# Design review: an antibody Fv against the bacterial heat shock protein HspR

Target, HspR (residues cited without a prefix): MCDYDEPLYLISVVAKILGVHPQTLRQYEKEGLIEPSRTDGKMRLYSQRDMDKIKTILRLTRDMGVNLAGVDIILRLKEKLDELDNLNKELQDALHKHSKNTKTPTKNLNTPTNFYELILFKK

Starting Fv (heavy chain H: and light chain L:, each numbered sequentially): VH: EVQLVQSGAEVKKPGESLKISCKGSGYDFTDYYISWVRQMPGKGLEWMGFIDPYDSDTNYAPSFQGQVTISADKSISTAYLQWSSLKASDTAMYYCARIGGEISPLNLGSWGQGTLVTVSS VL: DIQMTQSPSSLSASVGDRVTITCRASQSVSKYLAWYQQKPGKAPKLLIYAASTLESGVPSRFSGSGSGTDFTLTISSLQPEDFATYYCQQMKSSPHTFGQGTKVEIK

Predicted starting complex, target first:
């Protein structure tokens, strides 16, 4: 199974698969929107993660009319959201392990936790 | 059809300079890396290095670093291998080959016919 | 640098024989291995890439297997046109090293 981050594809292959000119991909790199791997031998290779990122850029530009400056902002915001989502999962896992280690099946019987949940998720 | 056509055989003396060529056709020359491969008489294949013809970024095998120059002129779809001062030990067949293919970029699927370089006193 | 060692260096065989050539890498090259055939006075010809994928136009009697460090080229029933020298090459990392070659000769 190919690793999602393994650099496998030449620029010509990526361009053919995605229906773009190779110069478009070089421009995205120049603008800092993508950062394909370089081997120790300086060979530019794209991963599946790079391919999916380019698909997103193409959707934003071609389908939604976003200019490249807007695409850059959107990609940075998505990256931050992904970081926060991962942190949230790590915190939830840590809380689950702590609750399991204390052997309490209903830890919140006498806590104002429901009040904070009601405030955050009104309705 | 993808073709790599190399310059003709060369007979040289030690100390002379030389530049041999590899012209690609049937594809977009700047989209693919070009490798150079040496084969000494009666010996196996030796990888020398590659070039990205788009921006002329090069990579050399350690044993060839500083010994040869790999270059390209994308306006005429041609890659070059060059010596500033030939040695008798440079006598060999030299091949160019295109790195890649449609699915797997990690092969040498198209080869030039080779350029025989003979360096003798 | 990754060293590629082919075995045997040469072999003699008859038409119809099953021929097996091995290639060992000094460290893992995953599946980034190709096999080439070279006849005297000719450029090498790609047979197999990605360790086991047969190049278009190559007869099905050729097959490749392996991953990591140990790779095998097999010719299931040797034909007269298969007498040649065979090379493996890794392209995982620079330098993209070749094996020393295996010469297949008529018995």
């Amino acid at each position: 199974m190919c690793d999602y981050d393994e650099p496998l594809y030449l620029i010509s292959v990526v361009a053919k698969i995605l229906g773009v000119h190779p110069q478009t991909l070089r421009q995205y790199e120049k603008e800092g929107l993508i950062e394909p791997s370089r081997t120790d031998g300086k060979m530019r290779l794209y991963s599946q993660r790079d391919m999916d990122k380019i698909k997103t850029i193409l959707r934003l530009t071609r389908d939604m009319g976003v200019n490249l400056a807007g695409v850059d902002i959107i990609l940075r915001l998505k990256e931050k959201l992904d970081e926060l989502d991962n942190l949230n999962k790590e915190l939830q896992d840590a809380l689950h392990k702590h609750s399991k280690n204390t052997k309490t099946p209903t830890k919140n019987l006498n806590t104002p936790t429901n009040f904070y949940e009601l405030i955050l998720f009104k309705k | 059809e993808v073709q790599l056509v190399q310059s003709g055989a060369e007979v040289k003396k030690p100390g002379e300079s030389l530049k041999i060529s590899c012209k690609g056709s049937g594809y977009d020359f700047t989209d693919y890396y070009i490798s150079w491969v040496r084969q000494m008489p009666g010996k196996g294949l030796e990888w020398m290095g590659f070039i990205d013809p788009y921006d002329s970024d090069t990579n050399y095998a350690p044993s060839f670093q500083g010994q040869v120059t790999i270059s390209a002129d994308k306006s005429i779809s041609t890659a070059y291998l060059q010596w500033s001062s030939l040695k008798a030990s440079d006598t060999a067949m030299y091949y160019c080959a295109r790195i890649g293919g449609e699915i797997s970029p990690l092969n040498l699927g198209s080869w030039g016919q080779g350029t025989l370089v003979t360096v003798s006193s | 640098d990754i060293q590629m060692t082919q075995s045997p260096s040469s072999l003699s065989a008859s038409v119809g024989d099953r021929v097996t050539i091995t290639c060992r890498a000094s460290q893992s090259v995953s599946k980034y291995l190709a096999w080439y055939q070279q006849k005297p006075g000719k450029a090498p010809k790609l047979l197999i890439y990605a360790a086991s994928t047969l190049e278009s136009g190559v007869p099905s009697r050729f097959s490749g297997s392996g991953s990591g460090t140990d790779f095998t080229l097999t010719i299931s029933s040797l034909q007269p046109e298969d007498f040649a020298t065979y090379y493996c090459q890794q392209m995982k990392s620079s330098p993209h090293t070749f094996g020393q070659g295996t010469k297949v000769e008529i018995k």

All structures and binding outcomes here were predicted computationally, and none was measured in an experiment.

## Trial 1: H:D31->W

The binder with H:D31->W was predicted to be a stronger hit than the starting design. In CDR-H1, the aspartate had rested against the target's S12 and P22. Tryptophan kept those contacts and extended along the helix to A15 and K16. Its broad ring probably covered more of this patch, where alanine, proline and the aliphatic stem of lysine offer nonpolar surface. The variant became the parent sequence.

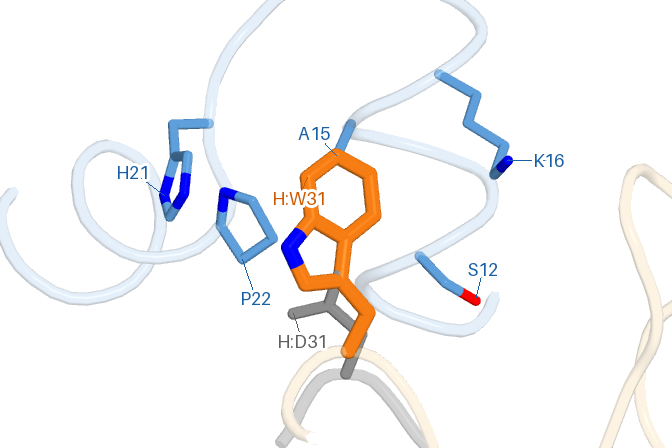
H:D31->W is shown with target residues S12, A15, K16, H21 and P22, with the old side chain in gray, the new one in orange and the target's residues in blue. Each close-up shows one of several predicted models, with close polar atoms joined by dashes; the text goes by what most predictions agree on, which may be fewer bonds.

## Trial 2: L:S94->D

With L:S94->D in place, predicted binding was about the same as for the parent sequence. The CDR-L3 serine had only grazed D40 and G41. Aspartate settled against G41 and hydrogen-bonded to its backbone and to T39, while H:Y32 gained a hydrogen bond to K16. The cost of desolvating a carboxylate near the acidic D40 may have offset these bonds. The substitution was not kept.

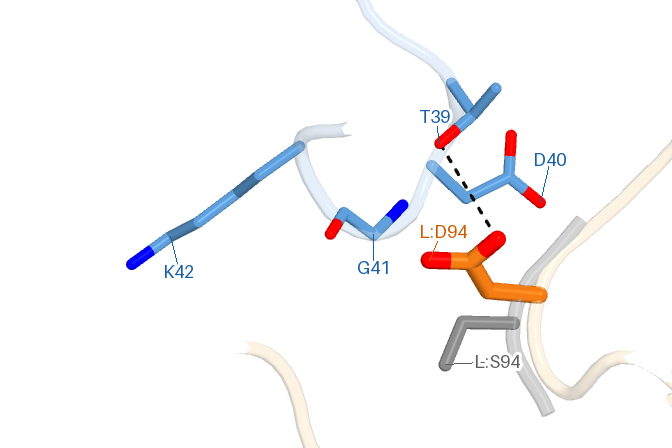
L:S94->D is shown with target residues T39, D40, G41 and K42.

## Trial 3: H:Y54->F

The H:Y54->F variant was predicted to bind about as well as the parent sequence. Both rings lay against Q23 and R26 from the same position in CDR-H2. The tyrosine hydroxyl therefore seemed to contribute little, with the ring supplying the contact. The parent sequence retained tyrosine.

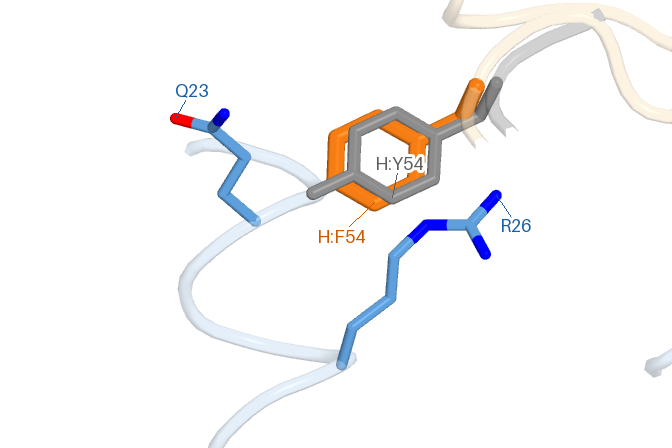
H:Y54->F is shown with target residues Q23 and R26.

## Trial 4: H:L106->R, L:K92->D and L:S93->F

Binding was modelled for H:L106->R, L:K92->D and L:S93->F, which together improved it. In CDR-H3, leucine had leaned on L10 and L45, whereas arginine only brushed P7, L8, M43 and L45. In CDR-L3, L:K92 had scarcely reached T39, but L:D92 formed a backbone-to-backbone hydrogen bond with G41. L:F93 lay against D40, as serine had.

Elsewhere, H:F50 picked up K42, H:N59 shifted from G41 to K42, and H:Y32 hydrogen-bonded to K16. A better fit around the target's D40–G41 turn was a plausible explanation, although no single substitution could be credited. All three were carried forward.

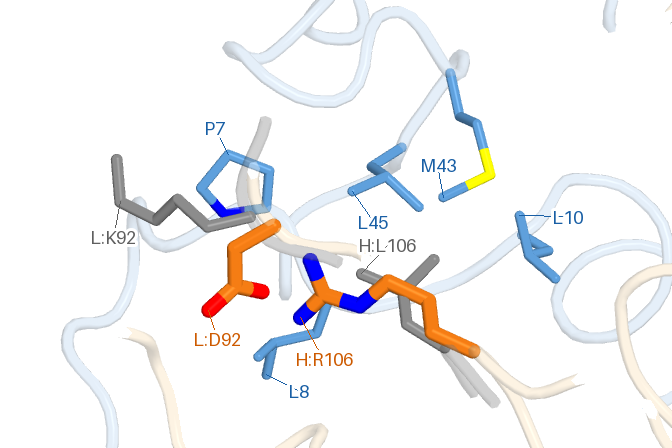
H:L106->R and L:K92->D are shown with target residues P7, L8, L10, M43 and L45.

## Trial 5: H:W31->L and H:D52->E

The binder with H:W31->L and H:D52->E was a comparable hit to the parent sequence in the prediction. Leucine kept S12 and P22, gave up A15 and K16, and reached I11. In CDR-H2, glutamate preserved the salt bridges that aspartate had made with R26 and R44.

The H:T30 backbone gained a hydrogen bond to R26, and H:Y32 touched L10 and moved its hydrogen bond from K16 to S12. L:Y32 lost contact with L8. In this combination, a smaller hydrophobic residue and a longer acid appeared able to fill the same roles. Neither was adopted.

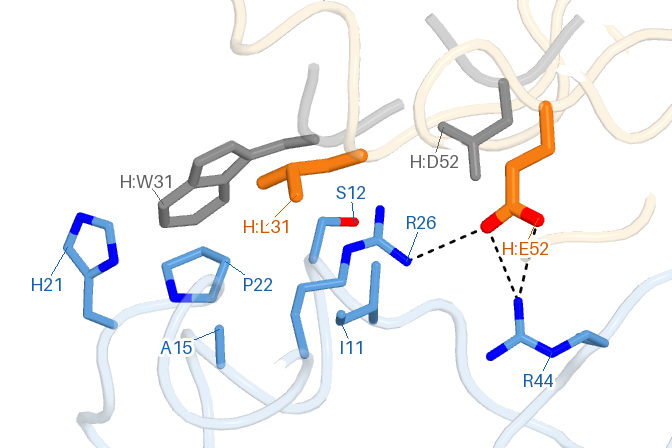
H:W31->L and H:D52->E are shown with target residues I11, S12, A15, H21, P22, R26 and R44.

## Trial 6: H:F50->Y, H:Y54->W and L:D92->H

With H:F50->Y, H:Y54->W and L:D92->H in place, predicted binding was far weaker than for the parent sequence. The variant could not be placed reliably on the target, so its contacts were unknown. Previously, H:F50 had pressed against K42 and M43, H:Y54 had lain against R26, and L:D92 had bonded to the G41 backbone. An added hydroxyl beside M43 or a larger ring beside R26 might have disrupted the fit, but the effects could not be separated. The parent sequence stood.

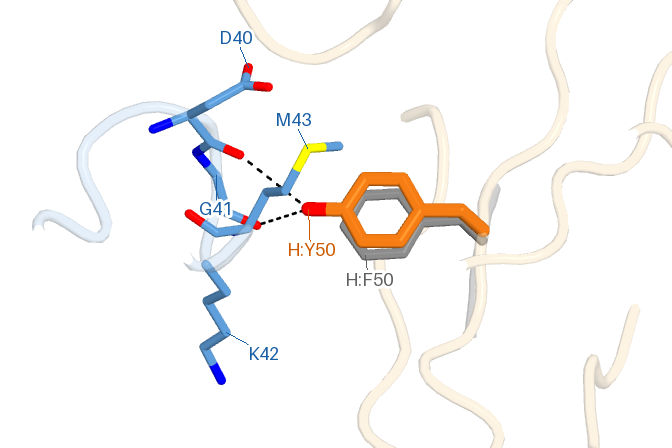
H:F50->Y is shown with target residues D40, G41, K42 and M43.

## Trial 7: H:P105->N and L:Y32->E

The variant carrying H:P105->N and L:Y32->E was predicted to bind better than the parent sequence. The CDR-H3 proline had only skimmed L8 and L10. Asparagine hydrogen-bonded to the backbone of both and nestled against Y9 and L10. Unlike proline, it can donate hydrogen bonds, which suits a loop with accessible backbone groups.

In CDR-L1, tyrosine had contacted L8, while glutamate found no lasting partner. H:E102 gained close contact with K16, and L:S94 lost contact with K42. The asparagine seemed the likelier source of the gain, though it was not tested alone. Both substitutions entered the parent sequence.

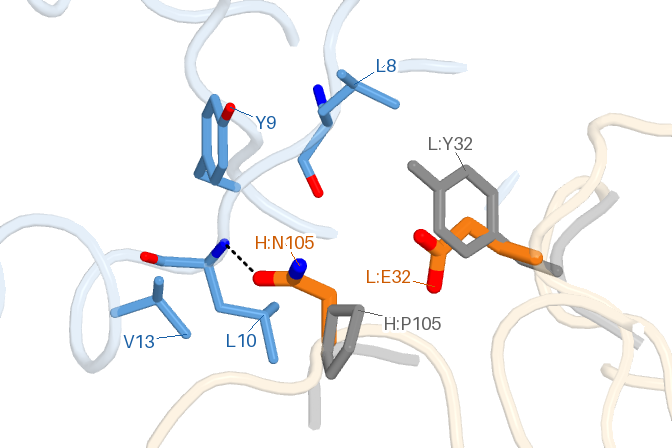
H:P105->N and L:Y32->E are shown with target residues L8, Y9, L10 and V13.

## Trial 8: H:Y33->V and H:D55->Q

Binding was computed for H:Y33->V and H:D55->Q, which hurt it severely and left no dependable binding geometry. In the parent sequence, H:Y33 of CDR-H1 had bridged L10 and M43 and hydrogen-bonded to the R44 backbone. H:D55 of CDR-H2 had formed a salt bridge with R26. Valine lacks tyrosine's reach and hydroxyl, and glutamine lacks aspartate's charge, so either change could have contributed. Both were discarded.

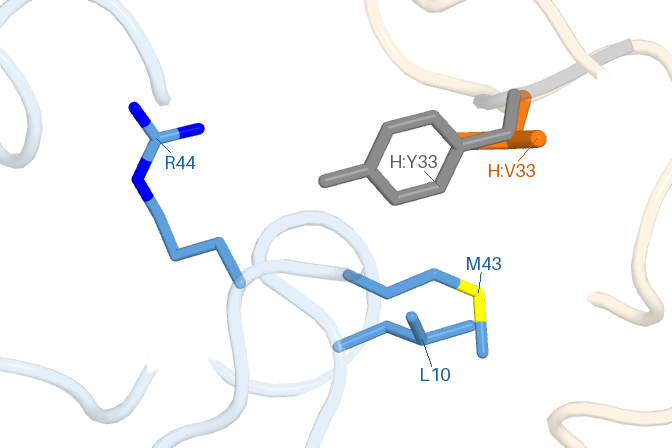
H:Y33->V is shown with target residues L10, M43 and R44, with the variant laid onto the earlier design's pose.

## Trial 9: H:Y54->I and H:R106->S

The binder with H:Y54->I and H:R106->S was predicted to be a much weaker hit than the parent sequence. Isoleucine stayed against R26 but exchanged Q23 for P22. Arginine, which by this stage had lain along M43 and L45 and hydrogen-bonded to the P7 backbone, gave way to a serine that only grazed L10 and M43.

H:N105 also lost Y9, and new contacts from H:D57 to R38 and L:S94 to K42 did not compensate. Serine was probably too short to fill the arginine's role, although losing the ring at H:54 may also have mattered. Neither substitution was kept.

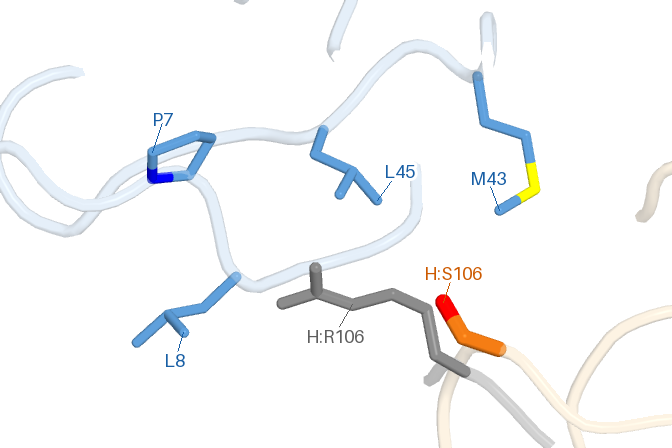
H:R106->S is shown with target residues P7, L8, M43 and L45.

## Trial 10: H:W31->G and L:F93->I

With H:W31->G and L:F93->I in place, binding was expected to be weaker than for the parent sequence. Glycine gave up the tryptophan's coverage of S12, A15, K16 and P22, making only faint contact with I11, S12 and R26. Isoleucine sat against D40, as phenylalanine had.

H:D55 switched its salt bridge from R26 to R44, H:D57 paired with R38, and the H:T30 backbone bonded to R26. In CDR-H3, H:N105 lost Y9 and H:R106 lost its bond to P7. Taken with trials 1 and 5, the result suggested that H:31 benefited from hydrophobic bulk. The parent sequence was unchanged.

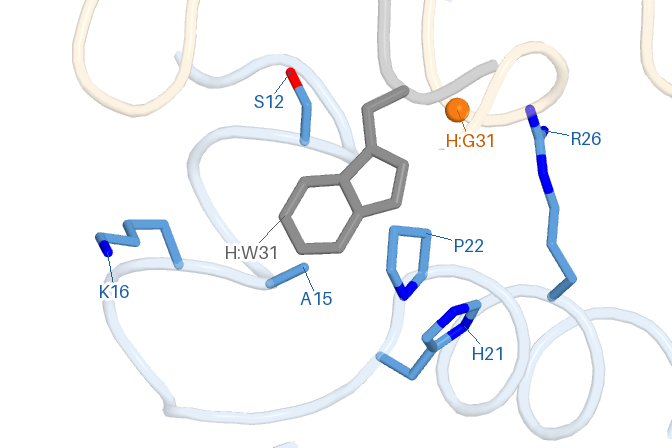
H:W31->G is shown with target residues S12, A15, K16, H21, P22 and R26.

## Trial 11: H:Y32->H, H:E102->Q and L:M91->V

The variant combining H:Y32->H, H:E102->Q and L:M91->V was predicted to bind worse than the parent sequence. Histidine loosened the CDR-H1 contact with S12, and valine only brushed G41 and M43, where the CDR-L3 methionine had rested firmly on M43. In CDR-H3, neutral glutamine lost the glutamate's salt bridge with K16 and merely skimmed V13.

H:N105 also lost Y9 and its bonds to the L8 and L10 backbone, although H:R106 engaged L8 and L:S94 reached K42. With so many contacts weakened together, the cost of removing the charge could not be isolated. The substitutions were dropped.

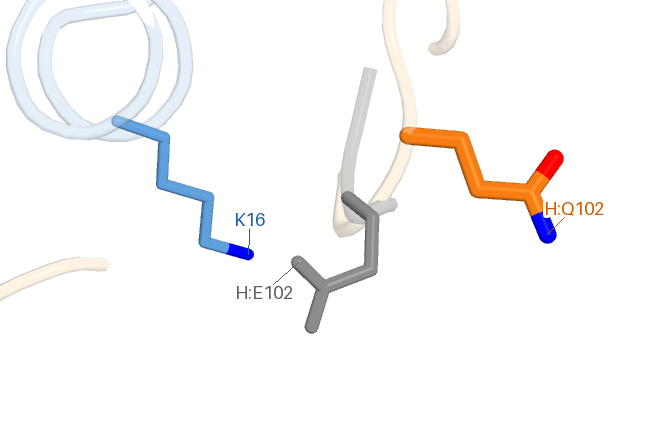
H:E102->Q is shown with target residue K16.

## Trial 12: H:G100->N

Binding was modelled for H:G100->N, which weakened it. Glycine and asparagine each made only slight contact with L10, and the differences appeared mainly elsewhere in CDR-H3. H:E102 lost K16, including the salt bridge, and H:N105 lost its bond to the L8 backbone. New contacts from H:I103 to Y9, H:R106 to the L8 backbone and H:D57 to R38 did not make up the difference. Glycine probably allowed a loop shape that positioned its neighbors well, and it was retained.

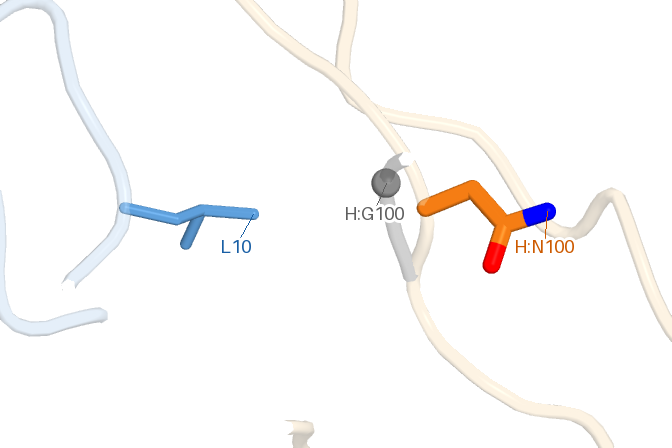
H:G100->N is shown with target residue L10.

## Trial 13: H:Y33->L and H:F50->P

The binder with H:Y33->L and H:F50->P was predicted to be a far weaker hit than the parent sequence, and its placement on the target was uncertain. Both original rings had contacted M43, with H:Y33 also reaching L10 and H:F50 reaching K42. Leucine could not reproduce the tyrosine's hydrogen bond to the R44 backbone, and proline may have distorted the strand at the base of CDR-H2. The pair was not carried forward.

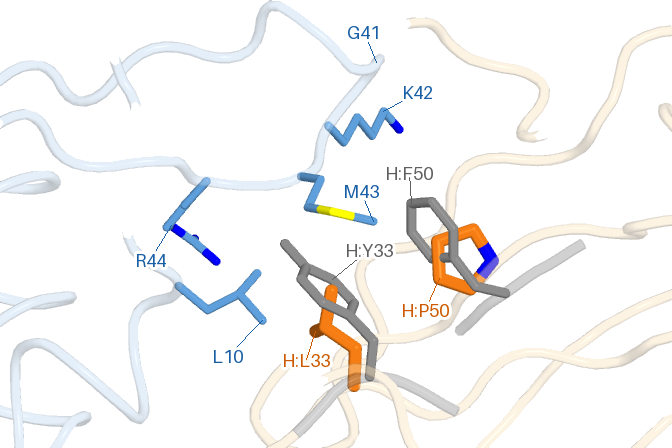
H:Y33->L and H:F50->P are shown with target residues L10, G41, K42, M43 and R44.

## Trial 14: H:I99->M and L:F93->Y

With H:I99->M and L:F93->Y in place, computed binding was much weaker than for the parent sequence. Each new side chain kept its predecessor's partner: M43 for H:M99 in CDR-H3, and D40 for L:Y93. Around them, H:N105 lost close contact with L10, H:R106 lost its bond to P7, and L:M91 lost M43, while H:D57 gained R38 and L:S94 gained K42. Methionine may have disturbed the fit around M43, but the contacts did not fully explain so large a drop. The parent sequence stood.

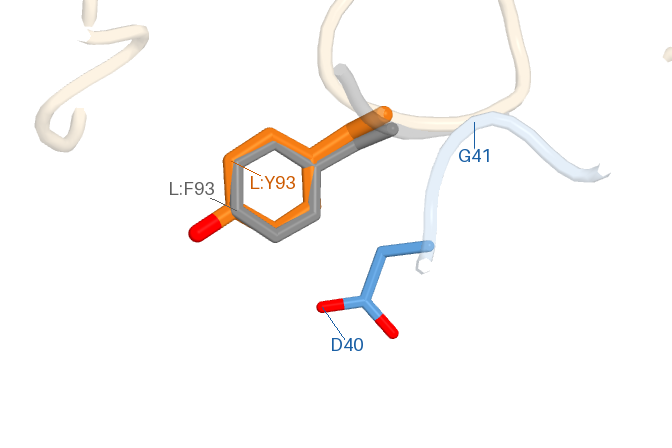
L:F93->Y is shown with target residues D40 and G41.

## Trial 15: H:N105->P, L:D92->Y and L:F93->S

The variant with H:N105->P, L:D92->Y and L:F93->S was predicted to bind worse than the parent sequence. The restored proline made no persistent contact, forfeiting the asparagine's hold on L8, Y9 and L10. L:Y92 kept the backbone bond with G41, and L:S93 still touched D40. L:M91 lost M43, and L:S94 gained K42. The result agreed with trial 7 in pointing to the asparagine, although the light-chain changes again prevented a clean attribution. None was adopted.

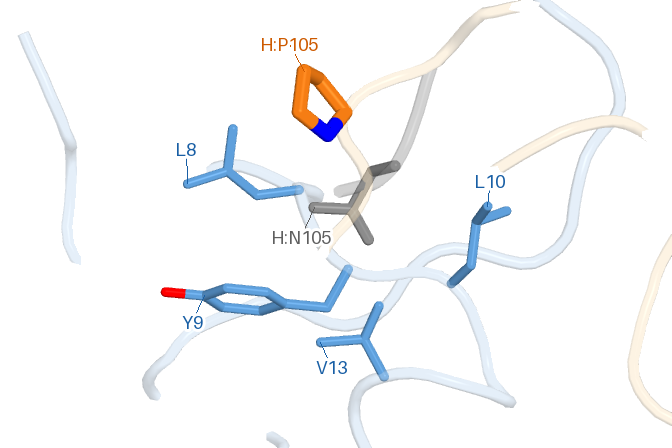
H:N105->P is shown with target residues L8, Y9, L10 and V13.

## Trial 16: H:Y32->F, H:Y33->T and H:F50->V

Binding was computed for H:Y32->F, H:Y33->T and H:F50->V, which reduced it sharply and yielded no trustworthy model of the complex. H:Y32 had contacted S12, and phenylalanine at least preserved its ring. The other substitutions replaced the aromatic residues around M43 with short, branched side chains. These were probably unable to span L10, K42 and M43 or to reach the R44 backbone. The parent sequence was retained.

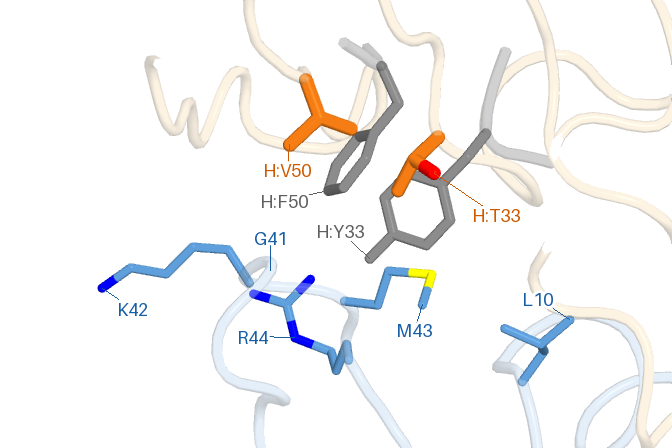
H:Y33->T and H:F50->V are shown with target residues L10, G41, K42, M43 and R44.

## Trial 17: H:N59->K

The binder with H:N59->K was predicted to be a far weaker hit than the parent sequence. The CDR-H2 asparagine had rested against K42, whereas lysine only grazed D40 and G41. The light chain loosened too: L:M91 lost M43, L:D92 lost its backbone bond with G41, and L:F93 lost D40. A longer, positive side chain beside K42 may have pushed this target turn away from CDR-L3. The substitution was not kept.

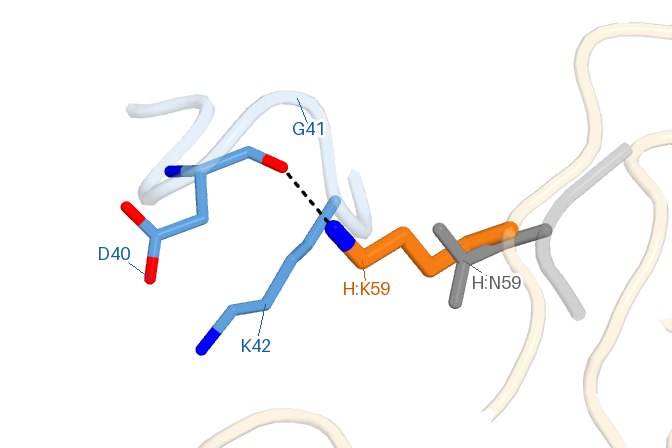
H:N59->K is shown with target residues D40, G41 and K42.

## The overall best design

The best design came from trial 7 and carried H:D31->W, H:P105->N, H:L106->R, L:Y32->E, L:K92->D and L:S93->F. It was predicted to bind far better than the starting Fv, with a confidently modelled interface.

Final sequence: VH: EVQLVQSGAEVKKPGESLKISCKGSGYDFTWYYISWVRQMPGKGLEWMGFIDPYDSDTNYAPSFQGQVTISADKSISTAYLQWSSLKASDTAMYYCARIGGEISNRNLGSWGQGTLVTVSS VL: DIQMTQSPSSLSASVGDRVTITCRASQSVSKELAWYQQKPGKAPKLLIYAASTLESGVPSRFSGSGSGTDFTLTISSLQPEDFATYYCQQMDFSPHTFGQGTKVEIK

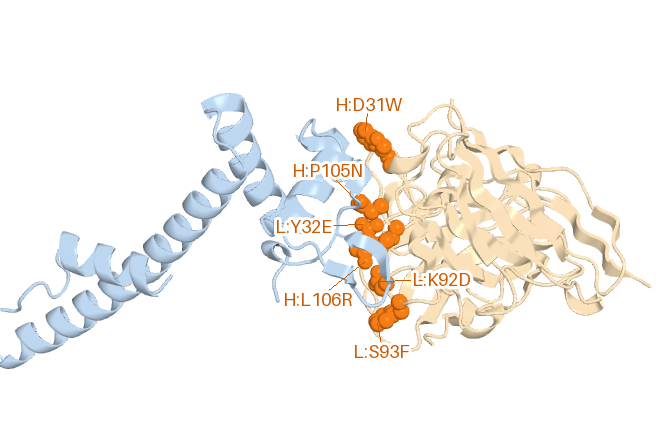
The whole final complex is shown with the target in pale blue, the binder in pale orange and the side chains that differ from the start as orange spheres.

## What the predictions favored against HspR

The predictions favored a close, largely nonpolar fit around the target's M43, supplied by H:Y33, H:F50, H:I99, H:R106, L:M91 and L:H96. Tyrosine at H:33 also reached L10 and the R44 backbone. Every variant that changed H:Y33 or H:F50 lost a reliable placement, although neither was changed alone.

On the helical side, the models favored a large hydrophobic residue at H:31 beside S12 and P22, and accepted either tyrosine or phenylalanine at H:54 against Q23 and R26. Acids matched the target's basic residues, with H:D52 at R26 and R44, H:D55 at R26, and H:E102 at K16.

The target's loops were held largely through their backbone. The preferred design used asparagine at H:105 for L8 and L10, and arginine at H:106 for P7. CDR-L3 bound the D40–G41 turn through backbone hydrogen bonds, and an aspartate at L:94 brought no predicted gain.

The clearest changes to avoid were lysine at H:59, beside K42, and asparagine in place of H:G100, since each lowered predicted binding on its own. Combined substitutions also argued, less directly, against shrinking the side chains around M43, neutralizing the acids, or returning proline to H:105.